The target was the ParE toxin of the parDE type II toxin-antitoxin system from Rhizobiaceae.

Target sequence: MFARRLNMSRRALKDLADAFEYIAEENPVAADAFITDLTDHVERMAGLGLIGTSRGAVPGLRCFVYRERCIYFFVTETELNVARVLHGRRTISASTFTESDTD

Starting minibinder: SAKDRRIRKEFDELADFIEETNKELAEAPKEEIAEILRKAIEVLKKIIKKAEEQKKTANNAERTFLRLLLLLARLKKKALEEALADAEAQ

Co-folded model of the target and the binder:
């Protein structure tokens, strides 16, 4: 397995900022740890060519879970593309992964 | 606070810049890719430097959010540097 370039979609970056702000309102130290550990893990997965767990509801979708959030991503031979970072109980569908979702 | 909203706005601008860069790279002819990468890396360097300076005078909440901005900007810069190395090896 070759290392992959890690990309974060615009929506994934906003999901991270929203999650960070939510956690930080009650525990800024926990918010720092969440972001640091999450980014370290995703960076390590990309660098080691790991592909996480399949989520069959959306074709090609992969995920891993960290601290009640699911990090959803797609892989190509050369890239790991983080699409969303969502709380683990949110229902997902193909529309969850569009940047034009205004709901 | 008003200052927190300004830093969130800067974060949102980083996210928009990343999307615009990804789109430009996807549409660009092969011979232009290295230059697009070089320009994007220089923008990210400036963003990182500005955020490091802001962190020196930030309160606790601002410093924490600037750490998020810095982590993500550095992550993207690393990805672009790797892509540039690949493009220049061609």
């Amino acid at each position: 397995m070759f290392a992959r370039r890690l990309n974060m979609s615009r929506r994934a970056l906003k999901d991270l900022a929203d999650a960070f702000e939510y956690i930080a309102e009650e525990n800024p130290v926990a918010a720092d740890a969440f972001i640091t550990d999450l980014t370290d893990h995703v960076e390590r997965m990309a660098g080691l060519g790991l592909i996480g767990t399949s989520r069959g509801a959306v074709p090609g979708l992969r995920c891993f879970v960290y601290r009640e959030r699911c990090i959803y991503f797609f892989v190509t031979e050369t890239e790991l593309n983080v699409a969303r970072v969502l709380h683990g109980r949110r229902t997902i569908s193909a529309s969850t992964f569009t940047e034009s979702d205004t709901d | 606070s008003a200052k927190d909203r300004r830093i969130r706005k800067e974060f949102d601008e980083l996210a928009d810049f990343i999307e615009e860069t990804n789109k430009e790279l996807a549409e660009a002819p092969k011979e232009e890719i290295a230059e697009i990468l070089r320009k994007a890396i220089e923008v990210l360097k400036k963003i990182i430097k500005k955020a490091e300076e802001q962190k020196k005078t930030a309160n606790n909440a601002e410093r924490t959010f600037l750490r998020l901005l810095l982590l993500l900007a550095r992550l993207k810069k690393k990805a672009l540097e790797e892509a540039l190395a690949d493009a220049e090896a061609q």

All structures and binding effects described here were predicted by computation, and none was measured.

## Round 1: Leu68 and Asp86

Mutating the binder's leucine 68 to histidine and aspartate 86 to glutamate loosened its predicted grip relative to the starting design, which remained the baseline. Leu68 had rested against the target's Ala17, Phe20 and Ile35, while Asp86 had formed a salt bridge with target Arg5. The variant could not be placed reliably. Polar histidine probably suited that hydrophobic patch poorly, although neither mutation was tested alone.

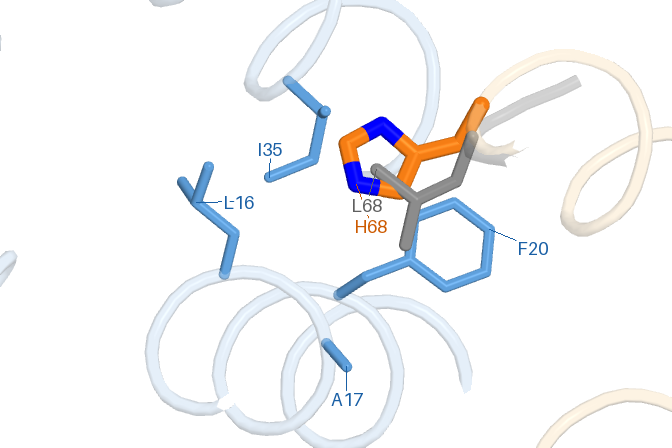
Leucine 68 (gray) to histidine (orange), with target Leu16, Ala17, Phe20 and Ile35 in blue. Throughout, dashed lines are the polar contacts of just the one model drawn; a bond that most other predictions lack is treated as absent in the text.

## Round 2: Glu19

Predicted affinity after mutating glutamate 19 to glutamine was about the same. Both side chains lay against target Arg10, suggesting that this contact did not depend on a negative charge. The mutation was not kept.

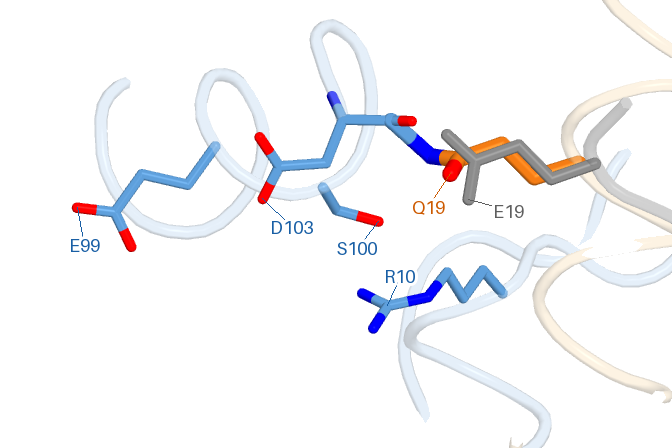
Glutamate 19 to glutamine, with target Arg10 and Glu99.

## Round 3: Ala15 and Asp16

With alanine 15 changed to glutamine and aspartate 16 to histidine, the binder was expected to bind less tightly. In the baseline's first helix, Ala15 touched target Leu13 and Asp16 paired with target Arg10. No dependable binding mode emerged. Crowding at position 15 or loss of the acid at 16 could have been responsible, and both mutations were dropped.

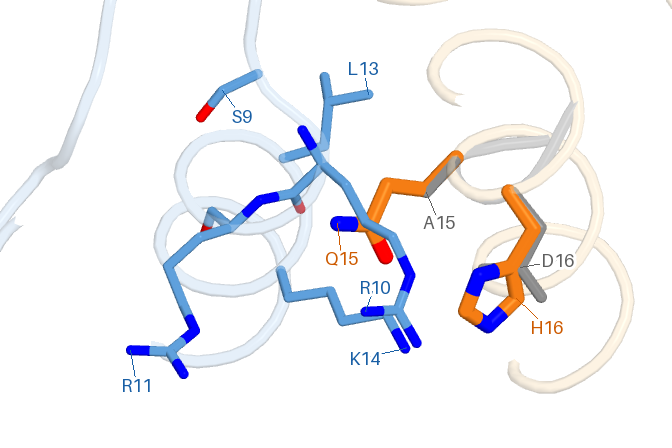
Alanine 15 to glutamine and aspartate 16 to histidine, overlaid on the baseline pose with target Arg10, Leu13 and Lys14.

## Round 4: Arg67

Changing arginine 67 to lysine neither tightened nor loosened the modelled grip appreciably. Arginine had formed a salt bridge with target Asp32, which lysine only grazed, and the hydrogen bond from binder Lys76 to target Asn7 also disappeared. Neither interaction therefore seemed essential. The baseline stood.

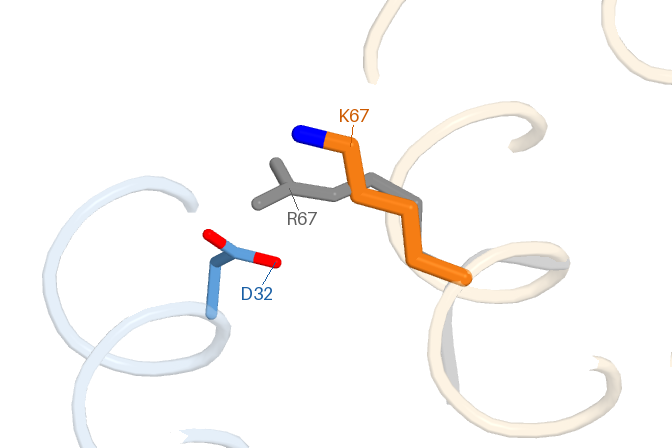
Arginine 67 to lysine, with target Asp32.

## Round 5: Phe11 and Phe65

After mutating phenylalanine 11 to leucine and phenylalanine 65 to valine, computed affinity was reduced. Phe11 had covered target Leu13 and Ala17, and Phe65 had covered target Ala17, Phe20 and Glu21. The variant's placement was uncertain, but smaller side chains plausibly left part of this surface exposed. Both rings were retained.

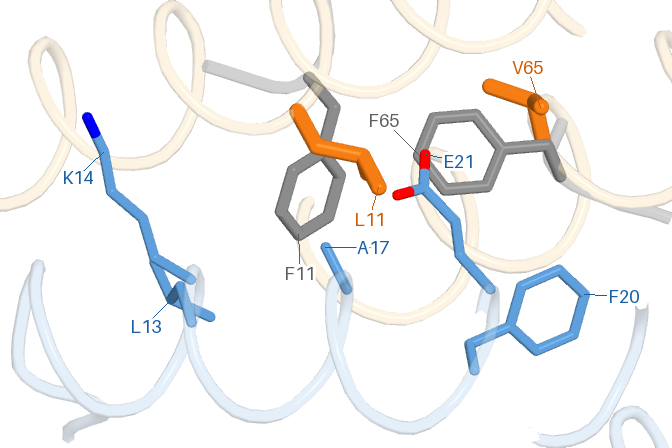
Phenylalanine 11 to leucine and phenylalanine 65 to valine, overlaid on the baseline pose with target Leu13, Ala17 and Phe20.

## Round 6: Arg8 and Glu19

With arginine 8 and glutamate 19 both changed to tyrosine, weaker binding was predicted, and the pair was discarded. Arg8 had lain against target Ala17 and formed salt bridges with target Asp18 and Glu21, while Glu19 had touched target Arg10. The new contacts could not be established. Neutral tyrosine cannot replace those salt bridges, which offered one likely explanation.

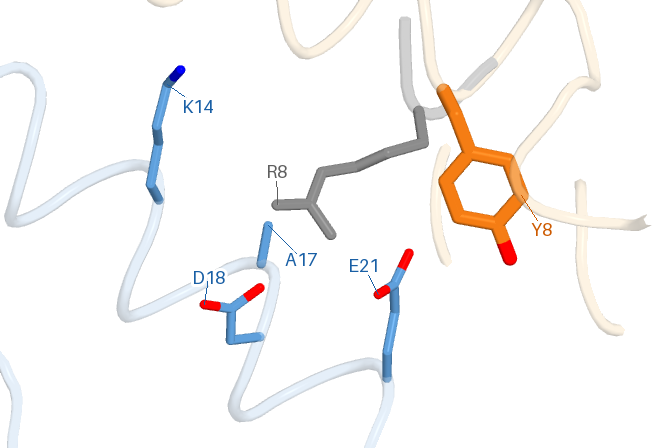
Arginine 8 to tyrosine, overlaid on the baseline pose with target Ala17, Asp18 and Glu21.

## Round 7: Thr64 and Lys76

Mutating threonine 64 to serine and lysine 76 to phenylalanine loosened the computed grip. Thr64 had sat against target Phe20 and Asp32, and Lys76 had hydrogen-bonded to target Asn7. Serine lacks threonine's methyl group and a phenyl ring cannot donate that bond, but without a trustworthy model of the complex, the cause stayed open. Neither mutation was kept.

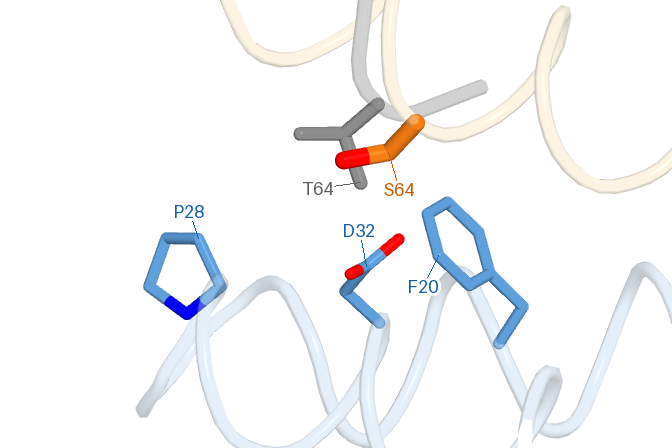
Threonine 64 to serine, with target Phe20, Pro28 and Asp32.

## Round 8: Arg8 and Leu68

Predicted affinity after changing arginine 8 to methionine and leucine 68 to isoleucine was reduced, so the baseline remained. The variant had no well-defined position on the target. Methionine removed the charge that had paired with target Asp18 and Glu21, while isoleucine, which branches closer to the backbone, may have fitted less well against target Phe20 and Ile35.

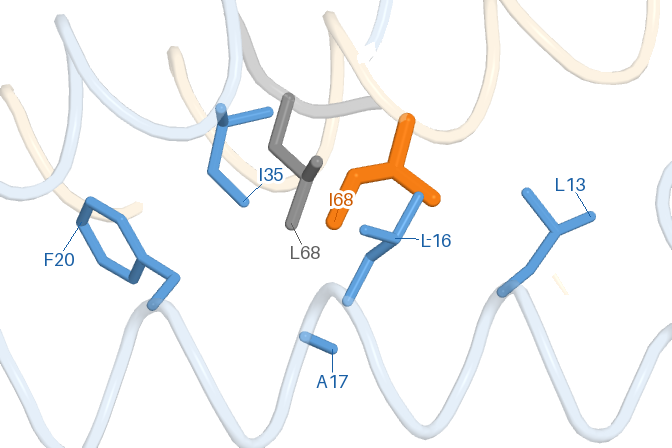
Leucine 68 to isoleucine, with target Ala17, Phe20 and Ile35.

## Round 9: Leu72 and Leu75

With leucine 72 mutated to isoleucine and leucine 75 to proline, the binder was expected to hold less tightly. Leu72 had contacted target Leu13 and Leu16, and Leu75 had contacted target Leu6 and Glu43. The complex was not modelled convincingly. Proline lacks the backbone hydrogen that helices rely on and may have distorted the binder's third helix. The pair was set aside.

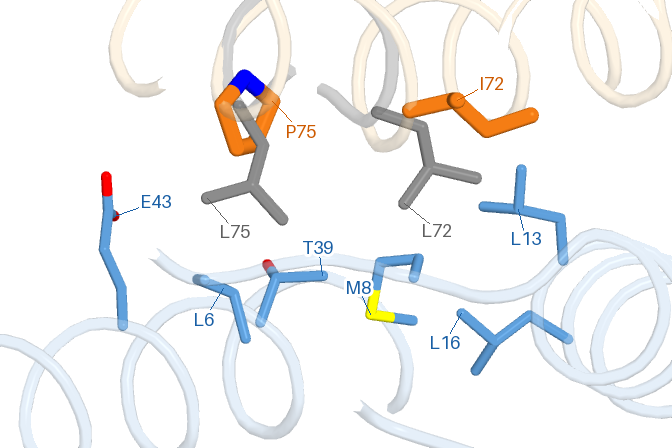
Leucine 72 to isoleucine and leucine 75 to proline, overlaid on the baseline pose with target Leu6, Leu13, Leu16 and Glu43.

## Round 10: Leu68 and Asp86

Changing both leucine 68 and aspartate 86 to tyrosine loosened the predicted grip greatly, and neither was adopted. No reliable arrangement was found. A large ring with a polar tip may have overfilled the space beside target Ala17, Phe20 and Ile35, and position 86 also lost the charge that had paired with target Arg5.

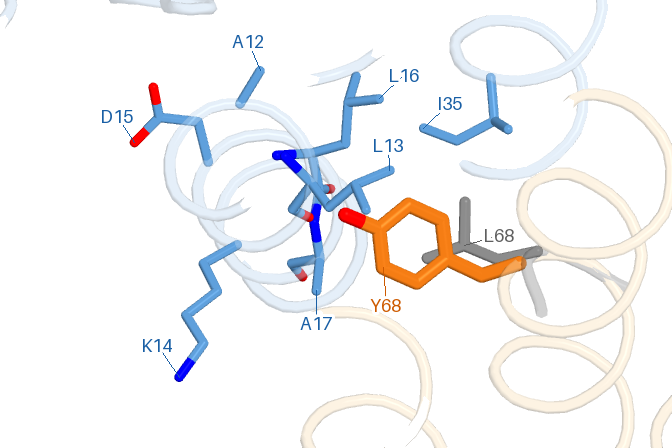
Leucine 68 to tyrosine, overlaid on the baseline pose with target Leu16, Ala17 and Ile35.

## Round 11: Ala15

After mutating alanine 15 to glutamate, computed affinity fell. Alanine's methyl group had nestled against target Leu13. Although the variant's contacts were unresolved, this single mutation suggested that a long, charged side chain suited the site poorly, consistent with the glutamine variant in round 3. Alanine stayed.

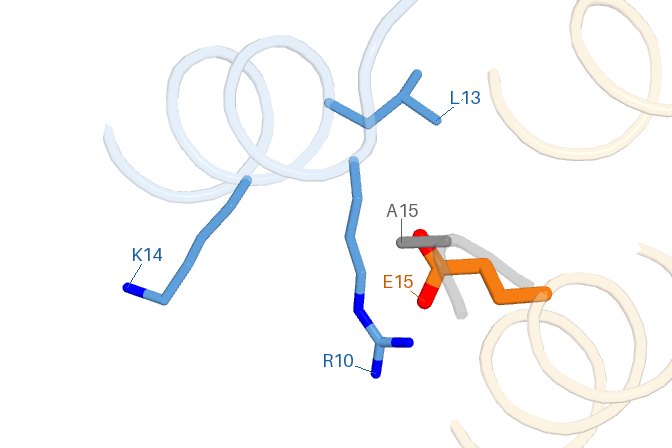
Alanine 15 to glutamate, with target Arg10, Leu13 and Lys14.

## Round 12: Glu19 and Leu68

With glutamate 19 changed to aspartate and leucine 68 to tryptophan, the binder was expected to bind far less tightly. It could not be positioned with confidence. Aspartate shortened the side chain beside target Arg10, while tryptophan added bulk facing target Phe20 and Ile35. As with tyrosine, overfilling at position 68 was plausible, though never tested in isolation. The starting design remained the baseline.

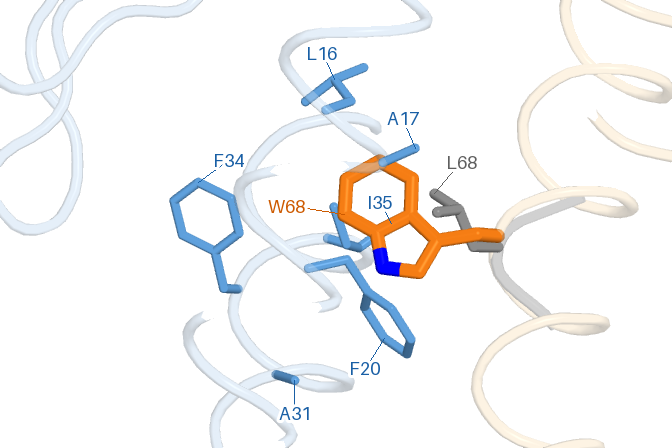
Leucine 68 to tryptophan, overlaid on the baseline pose with target Leu16, Phe20 and Ile35.

## Round 13: Asn60 and Leu72

Mutating asparagine 60 to phenylalanine and leucine 72 to alanine tightened the predicted grip greatly. Asn60 had made no consistent contact, whereas Phe60 lay across target Pro28, Val29 and Asp32. Ala72 still touched target Leu13 but no longer reached Leu16.

Elsewhere, binder Asp12 met target Lys14, binder Asp16 formed a salt bridge with that lysine, and binder Thr64 hydrogen-bonded to target Asp32. The binder's Leu75, Lys76 and Asp86 lost their respective contacts with target Glu43, Asn7 and Arg5. The ring may have supplied a new anchor while alanine let the helices settle differently, but their contributions were not separated. Both entered the baseline.

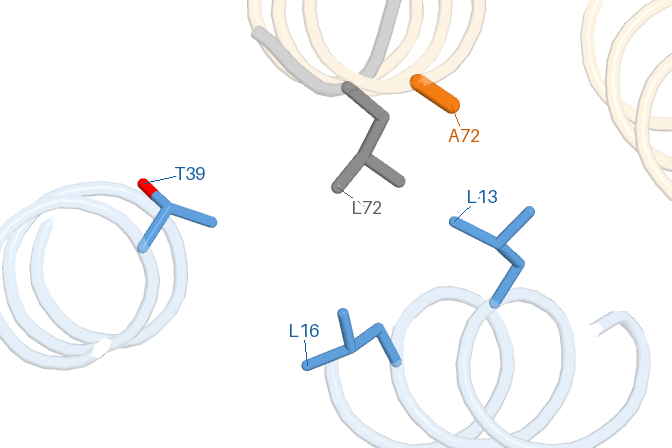
Leucine 72 to alanine, with target Leu13, Leu16 and Thr39.

## Round 14: Glu19 and Ala79

Predicted affinity after changing glutamate 19 to tyrosine and alanine 79 to asparagine improved. Tyr19 kept the contact with target Arg10 and leaned on target Glu99, where glutamate had brought two negative charges close together. Ala79 had only brushed target Arg5 and Asn7, whereas Asn79 rested against Arg5 and hydrogen-bonded to Asn7 and the backbone of target Leu6. Relieved repulsion, the new bonds or both could have helped, despite binder Thr64 losing contact with target Ile35. Both mutations were carried forward.

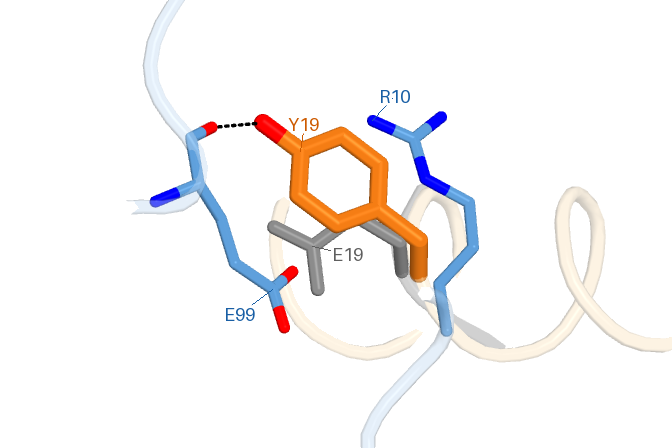
Glutamate 19 to tyrosine, with target Arg10 and Glu99.

## Round 15: Tyr19 and Leu71

With tyrosine 19 returned to glutamate and leucine 71 changed to lysine, the binder was expected to bind about as tightly. Glu19 touched target Arg10 but not Glu99. Lys71 kept leucine's contact with target Thr39 and added a salt bridge to target Glu43. A gain may have offset a loss, or both mutations may have mattered little. The baseline kept Tyr19 and Leu71.

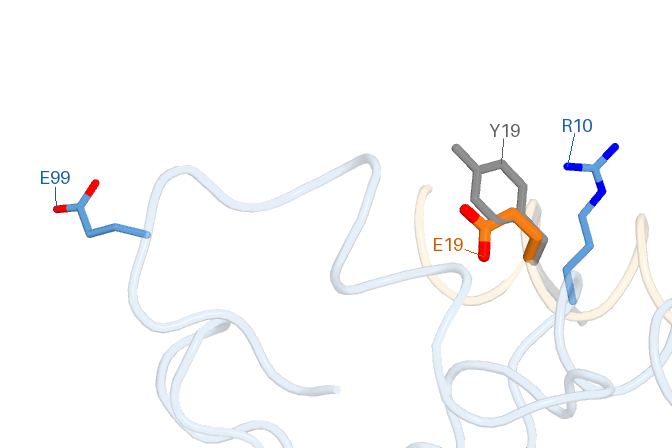
Tyrosine 19 to glutamate, with target Arg10 and Glu99.

## Round 16: Phe60 and Leu68

Mutating phenylalanine 60 to arginine and leucine 68 to proline loosened the modelled grip sharply. Arg60 merely skimmed target Val29, giving up the ring's broad contact. Leu68 had by now lain against target Leu16 and Ile35, while Pro68 met Phe20 and Ile35. Binder Asp86 regained its salt bridge to target Arg5, but other contacts vanished, including the hydrogen bond from binder Thr64 to target Asp32. Lost packing and a strained helix were both plausible causes, and the pair was rejected.

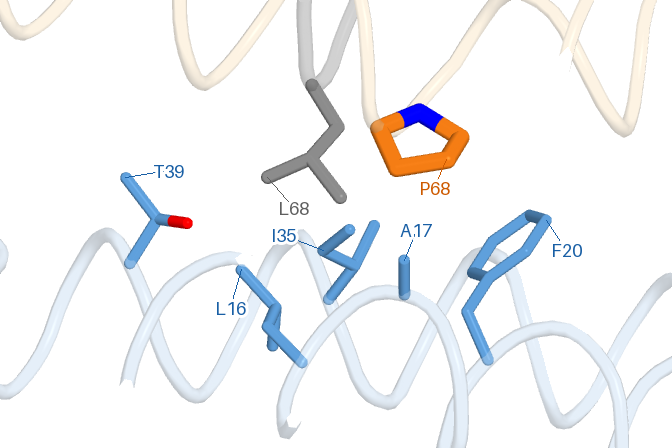
Leucine 68 to proline, with target Leu16, Phe20 and Ile35.

## Round 17: Leu71

After mutating leucine 71 to tryptophan, computed affinity improved. Leucine had reached only target Thr39. Tryptophan spread over the target's Leu6, Met8, Thr39, Val42 and Glu43 and hydrogen-bonded to Glu43, while binder Thr64 regained contact with target Ile35. A broad ring bearing a hydrogen-bond donor seemed well suited to this largely nonpolar patch edged by an acid. The mutation was kept.

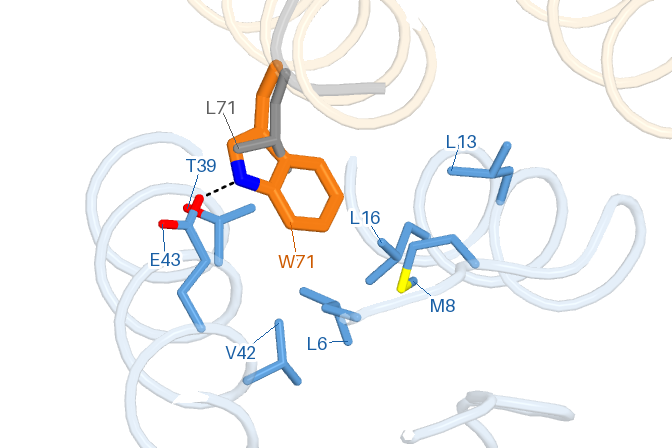
Leucine 71 to tryptophan, with target Leu6, Met8, Thr39, Val42 and Glu43.

## The final design and what the predictions favored

The best design came from round 17 and was predicted to bind far more tightly than the start. It carried glutamate 19 to tyrosine, asparagine 60 to phenylalanine, leucine 71 to tryptophan, leucine 72 to alanine and alanine 79 to asparagine.

Final sequence: SAKDRRIRKEFDELADFIYETNKELAEAPKEEIAEILRKAIEVLKKIIKKAEEQKKTANFAERTFLRLLLWAARLKKKNLEEALADAEAQ

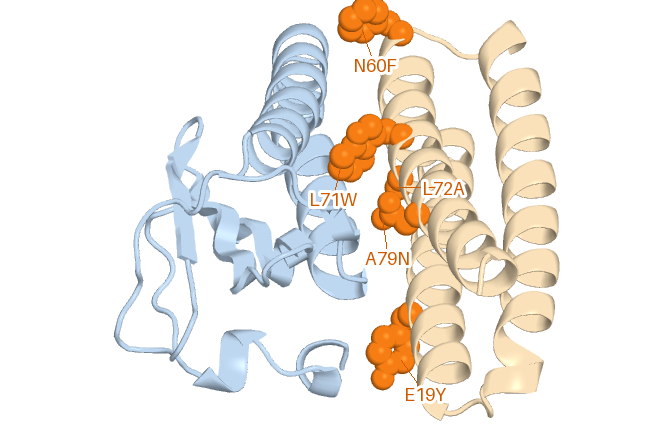
The final complex, with the target in pale blue, the binder in pale orange and the side chains that differ from the start as orange spheres.

The predictions favored a closely fitted hydrophobic center, with binder Phe11, Phe65 and Leu68 covering target Leu13, Leu16, Ala17, Phe20 and Ile35, alongside small alanines at 15 and 72. Added bulk was favored on either side: tryptophan at 71 beside target Met8 and Val42, and phenylalanine at 60 over target Pro28 and Val29. Of the five retained mutations, only Trp71 was shown to help on its own.

Around that center, the favored binder offered complementary polar groups: Arg8 for target Asp18 and Glu21, Asp16 for target Arg10 and Lys14, and Asn79 for the target strand at Leu6 and Asn7. Position 19 appeared more tolerant, as did position 67.

The predictions argued against glutamate at binder position 15. Less directly, because the evidence came from paired mutations, they also disfavored replacing Leu68 (especially with a large ring), shrinking Phe11 and Phe65, removing the charges at 8 and 16, and placing proline in the third helix.